The site on nitrate reductase from Hyphomicrobiales posed a mixed chemical problem: an exposed strand edge offered backbone hydrogen bonds, while the surfaces beside it interspersed nonpolar and charged side chains. A 67-residue minibinder was varied against it, each variant being built on and compared with the best design so far, termed the reference. The structures were modelled, so every effect on binding should be read as a prediction, not a measurement.

Target sequence: MARLFFRRGSAGEAAPDAARELAAKARALLGVGEETTISISEIACGDPACGGAETVVLVMRPGRRTEAAKLMKPLSTVTDAELAEALQPLLDVTA

Starting binder and first reference: QEYFAELPPEYEVYSVFVDTKDPRAAREFLREVGKSLNEFAKAKSIQERFELLLRTAERVEERLENQ

This is the structural model for those sequences.
Amino acid sequence: MARLFFRRGSAGEAAPDAARELAAKARALLGVGEETTISISEIACGDPACGGAETVVLVMRPGRRTEAAKLMKPLSTVTDAELAEALQPLLDVTA
Amino acid sequence: QEYFAELPPEYEVYSVFVDTKDPRAAREFLREVGKSLNEFAKAKSIQERFELLLRTAERVEERLENQ
Repeated sequence: MARLFFRRGSAGEAAPDAARELAAKARALLGVGEETTISISEIACGDPACGGAETVVLVMRPGRRTEAAKLMKPLSTVTDAELAEALQPLLDVTA
Repeated sequence: QEYFAELPPEYEVYSVFVDTKDPRAAREFLREVGKSLNEFAKAKSIQERFELLLRTAERVEERLENQ
């Protein structure tokens, strides 16, 4: 039930839009289709370097171990270049 | 299919977004996150919370593959 846990004072559509865009970019960078599940999470961070949160990208390909990349910054601040760098180790190597 | 949840801040996981064509995968992932909320709240570091998310996803994959 994806919408059971809404934060009090619910964010508008902006948070889903940023996460949607990041997930779509991750799919494109990894070259994975719809059979792969992409998840984007924000987790709390106490380190000042992270700006209050880190972003975790999970890649769940059928029949493969779940892969993860993390970016030490809030979801809305992740740039295309930073996403590409974080996903680099998850690319099938020799392309 | 897009699934989005914002969580109360005391759980130290602020939001989860899932993009999948398999609604079972989305439901199981969010269900497993929900079952782990106390563990997320008790985690002492961001690395522990990251590892909990990764393990949660692995459990979901195992369930879907073994169905």

## Variant 1: E65Y

E65Y was predicted to be neutral and was not kept. Neither glutamate nor tyrosine made steady contact with the target from this position, late in the binder's second helix.

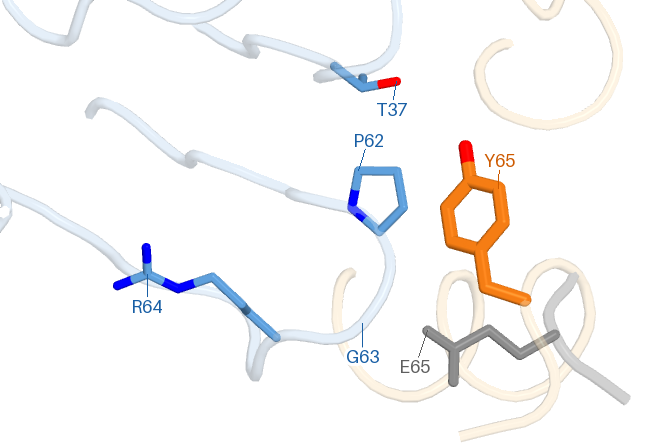
E65Y near target Thr37, Pro62 and Arg64, with the old side chain gray, the new one orange and target residues blue. Dashes in these pictures mark polar contacts in a single prediction; a bond that most other predictions lack is treated as absent in the text.

## Variant 2: L7F

L7F came out far ahead in the prediction and became the reference. In the binder's first strand, leucine had only grazed target Phe5 and Arg7, and phenylalanine found no steady partner, so local contacts did not explain the gain. Elsewhere, binder Tyr14 gained packing against target Glu42, and binder Lys21 a salt bridge to target Glu34.

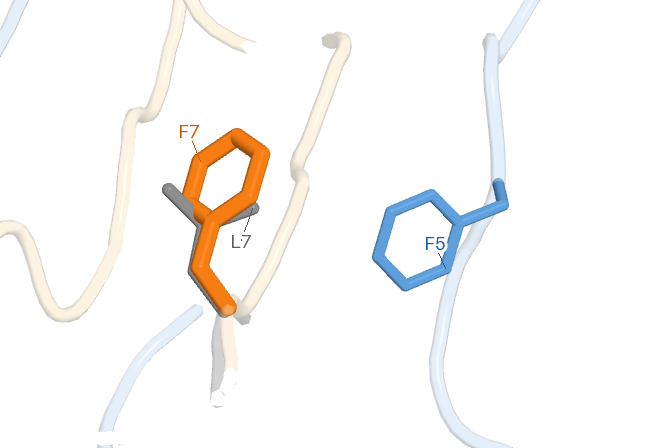
L7F beside target Phe5.

## Variant 3: E12G

E12G left predicted affinity about level and was set aside. This binder loop position lost its packing against target Ala44 but kept the backbone hydrogen bond to it, which requires no side chain.

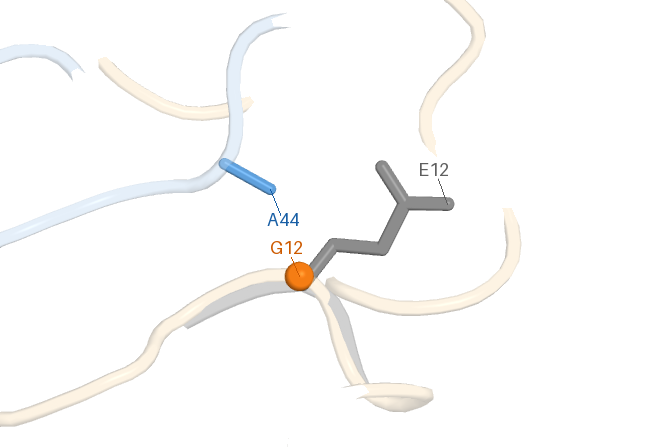
E12G beside target Ala44.

## Variant 4: A5V/Q47Y

A5V/Q47Y was neutral in the prediction, and the reference stood. Valine in the first strand reached target Leu4, while tyrosine in the second helix gave up glutamine's hydrogen bond to target Lys70. The effects may have cancelled, or both may have been small.

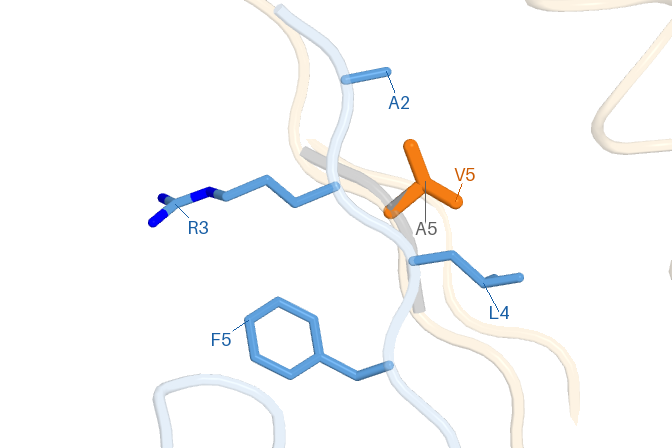
A5V with target Ala2, Arg3, Leu4 and Phe5.

## Variant 5: Y14K/F17T

Y14K/F17T was predicted to be deleterious and was dropped. Both positions, in the binder's second strand, kept their backbone hydrogen bonds. Lysine, however, lost tyrosine's contacts with target Ile43 and Ala53, and threonine touched only target Ala19, where phenylalanine had also covered Arg20, Ala23 and Ile40. Lost aromatic packing was the likely cost, although neither edit was isolated.

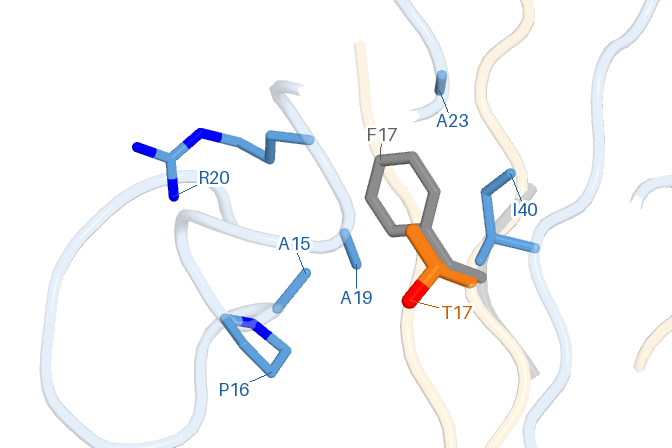
F17T with target Ala19, Arg20, Ala23 and Ile40.

## Variant 6: I46R/A57L

Predicted affinity was lower with I46R/A57L, and neither edit was kept. In the second helix, arginine formed a salt bridge with target Glu54 and touched Met72, but lost isoleucine's packing against target Ile43 and Cys45. Leucine met target Leu58 and Met60, whereas alanine had met Thr66. Either larger side chain may have fitted poorly despite its new contacts.

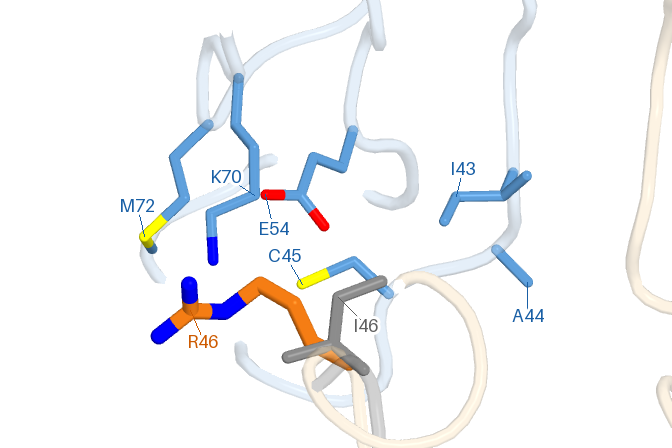
I46R with target Ile43, Cys45, Glu54 and Met72.

## Variant 7: F17W

F17W came out behind in the prediction and was discarded. Tryptophan preserved the backbone hydrogen bonds and the packing against target Ala19, Arg20 and Ile40, but exchanged target Ala23 for Pro16. Binder Phe4 also lost contact with target Ala15, suggesting that the larger ring disturbed the fit along the target helix.

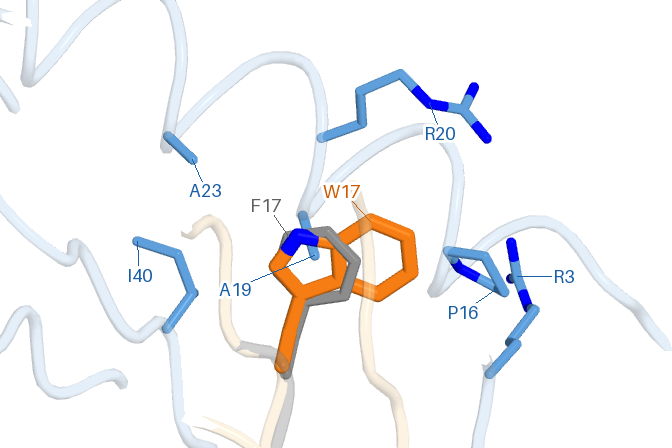
F17W with target Pro16, Ala19, Arg20, Ala23 and Ile40.

## Variant 8: I46S/E58Q

I46S/E58Q was predicted to be beneficial and joined L7F in the reference. Serine stayed against target Cys45 and hydrogen-bonded to target Glu54. Glutamine bonded to target Arg65 and the backbone of Thr66, a residue that glutamate had only brushed. Binder Leu54 and Glu61 also gained packing. Both edits introduced hydrogen-bond donors, which plausibly suited these polar surroundings, but their contributions could not be separated.

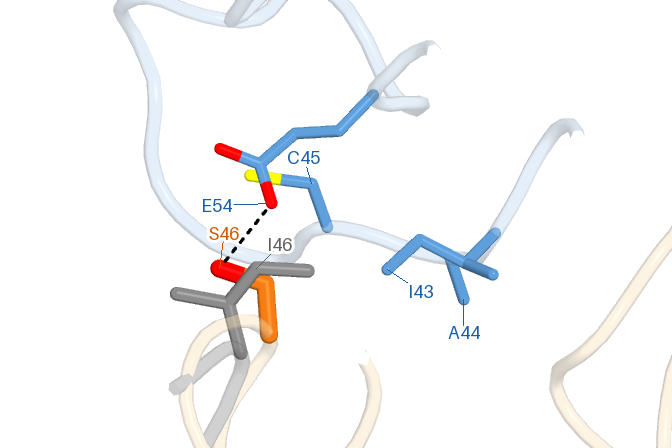
I46S with target Ile43, Cys45 and Glu54.

## Variant 9: F7W/L54F

F7W/L54F made little predicted difference and was not retained. Tryptophan, like phenylalanine before it, scarcely met the target. Binder Phe54 added target Glu67 to leucine's contacts with Thr66 and Ala68, a gain perhaps offset when binder Gln58 lost its bond to the target Thr66 backbone.

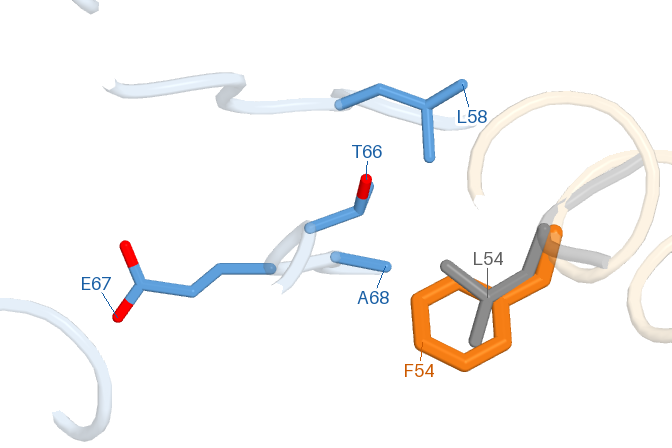
L54F with target Thr66, Glu67 and Ala68.

## Variant 10: E2G

With E2G, predicted affinity was about the same, so the reference remained. Glycine removed the packing and salt bridge between this first-strand position and target Arg20. The ion pair apparently contributed little, as is common when water competes for the charges.

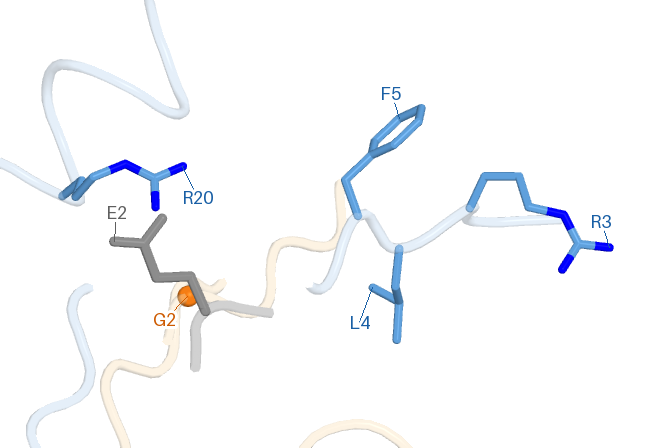
E2G with target Arg3, Leu4, Phe5 and Arg20.

## Variant 11: D19Y

D19Y lowered predicted affinity and was rejected. In the second strand, tyrosine kept the backbone pairing with target Ile38, packed against target Ala19, Arg20 and Ala23, and hydrogen-bonded to the Arg20 backbone. However, aspartate's salt bridge to target Arg27 vanished, and binder Glu2 and Phe17 lost their packing against target Arg20. The ring seemed to displace more useful interactions than it supplied.

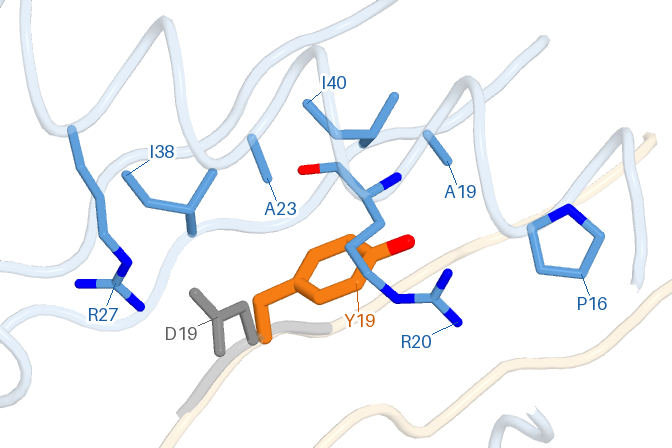
D19Y with target Ala19, Arg20, Ala23 and Arg27.

## Variant 12: A25L

Predicted affinity was higher with A25L, which was carried into the reference. Alanine in the binder's first helix had made no steady target contact, whereas leucine reached target Thr37 and Met60. The longer nonpolar side chain probably buried more of the target's sheet, and no contact was lost elsewhere.

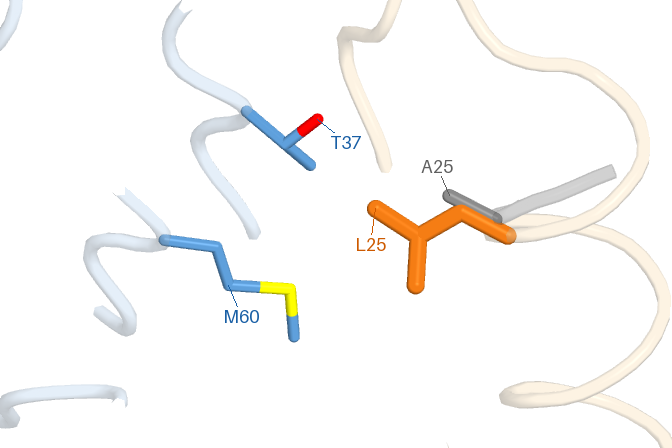
A25L with target Thr37 and Met60.

## Variant 13: E2G

E2G, repeated on the reference containing A25L, was again predicted to be neutral and was not kept. The salt bridge to target Arg20 disappeared and glycine only skimmed target Arg7 and Arg8, supporting the view that this ion pair was dispensable.

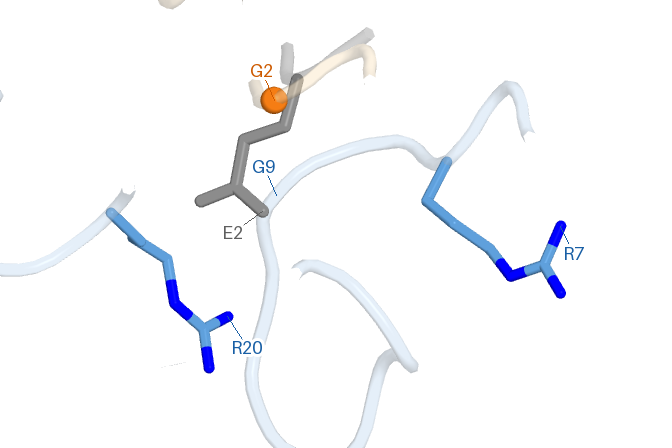
E2G with target Arg7, Gly9 and Arg20.

## Variant 14: E12G

E12G, also repeated, drew level in the prediction and left the reference unchanged. Packing against target Ala44 was again lost while the backbone bond survived, so the glutamate side chain appeared to add little.

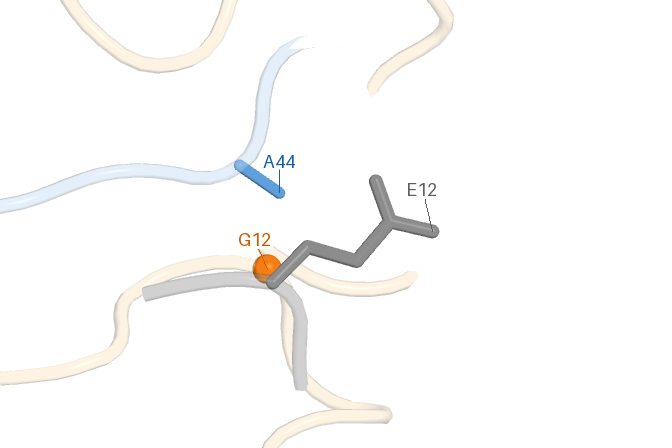
E12G next to target Ala44.

## Variant 15: V13R/V18L

V13R/V18L came out far behind in the prediction and was abandoned. In the binder loop, arginine traded valine's packing against target Ile43 for a salt bridge to target Glu42 and a backbone bond to Ala44. Neighbouring binder Tyr14 lost its backbone bond to target Glu42 and its packing against Ala44. In the second strand, leucine rested on target Thr37 and Ser39, which valine had hardly reached. Disturbed strand pairing was a plausible cause, though it could not be assigned to one edit.

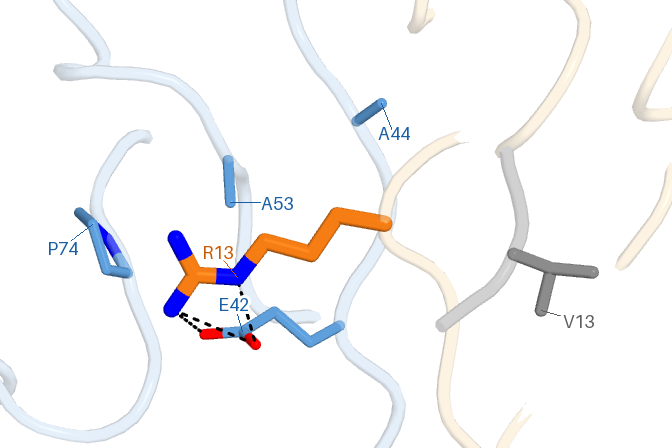
V13R with target Glu42, Ala44 and Ala53, the old binder laid onto the new pose.

## Variant 16: F4L/A5I

F4L/A5I was predicted to be deleterious, and the reference held. Phenylalanine had packed against target Ala15 and Pro16 and paired its backbone with target Phe5. Leucine lost that packing and paired with target Arg7 instead, while binder position 5 remained marginal. Binder Phe17 and Phe29 also lost contacts. The first strand appeared to have shifted register, with either edit potentially responsible.

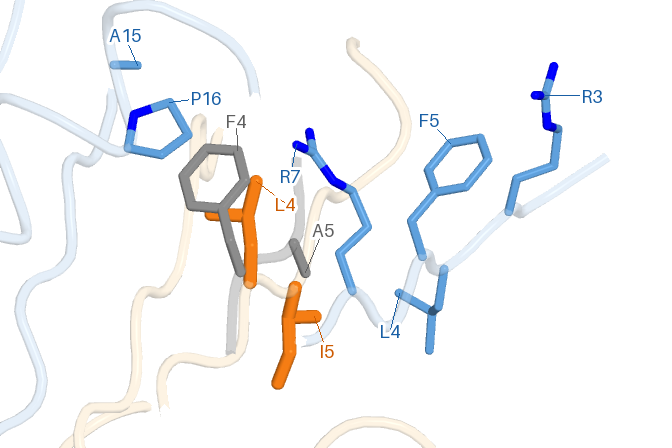
F4L/A5I with target Phe5, Arg7, Ala15 and Pro16.

## Variant 17: L30Y

The prediction for L30Y was neutral, and the edit was not adopted. Tyrosine reached from the first helix to target Phe6, whereas leucine had no steady partner. Contact with this possibly flexible target loop seemed to offer little net gain.

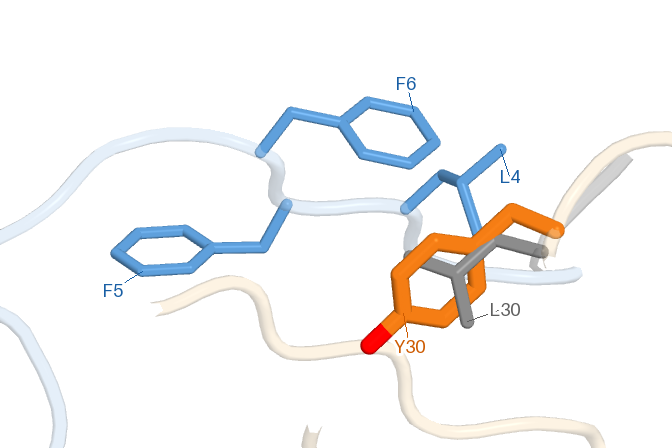
L30Y with target Leu4, Phe5 and Phe6.

## Variant 18: F17Y

F17Y roughly matched the reference in predicted affinity and did not replace it. Tyrosine reproduced phenylalanine's backbone bonds and its packing against target Ala19, Arg20, Ala23 and Ile40. Taken with the threonine and tryptophan variants, this suggested that a single six-membered ring suited the space.

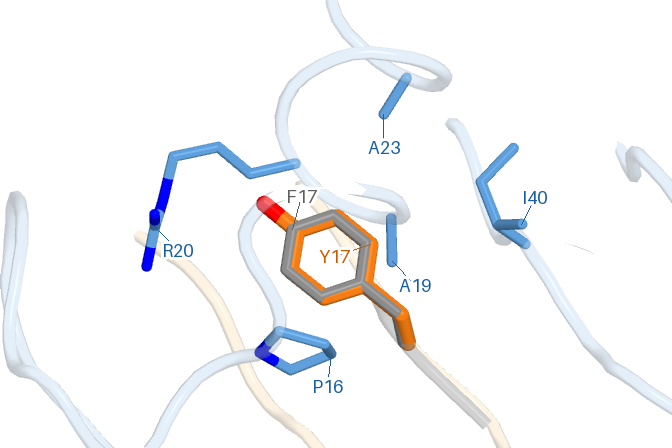
F17Y with target Ala19, Arg20, Ala23 and Ile40.

## Variant 19: T20S

T20S was predicted to be neutral and was left out. At the end of the second strand, serine kept both the hydrogen bond and the packing with target Thr37, implying that threonine's methyl group mattered little.

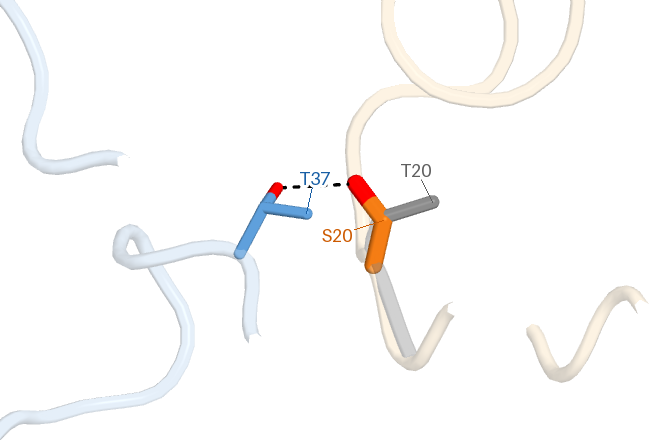
T20S beside target Thr37.

## The resulting design

The best design carried L7F/A25L/I46S/E58Q and came out far ahead of the start in the prediction, with a confidently modelled interface.

Final binder: QEYFAEFPPEYEVYSVFVDTKDPRLAREFLREVGKSLNEFAKAKSSQERFELLLRTAQRVEERLENQ

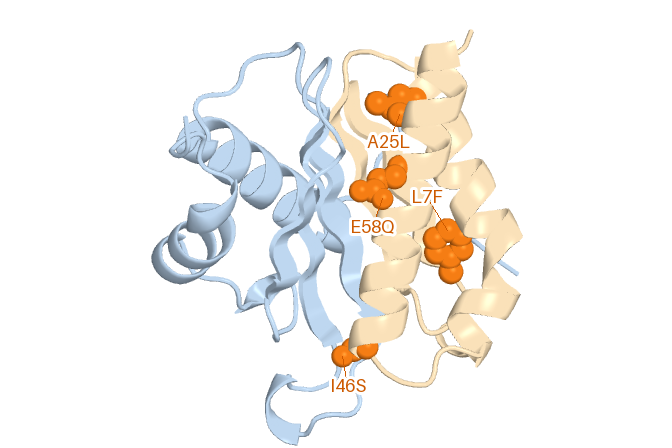
The final complex, with the target pale blue, the binder pale orange and side chains differing from the start as orange spheres.

The predictions favored a binder whose second strand and preceding loop paired with the target backbone from Ile38 to Ala44. Along that edge they favored phenylalanine or tyrosine at binder position 17, aspartate at 19 facing target Arg27 and, on the evidence of paired edits, binder Val13, Tyr14 and Val18. In the first strand, phenylalanine was preferred at 7, where it touched target Ala2 in the final model, and probably at 4. On the binder helices, the preference was for leucine at 25 against target Thr37 and Met60, and for serine at 46 together with glutamine at 58, hydrogen-bonding to target Glu54 and Thr66 respectively.

The binder's glutamate side chains at 2 and 12 were dispensable in the models, and extra contacts alone did not ensure higher predicted affinity. The changes to avoid were those that disturbed strand pairing, stripped the aromatic rings from the second strand, enlarged position 17 to tryptophan, traded the salt bridge at 19 for bulk, or combined arginine at 46 with leucine at 57.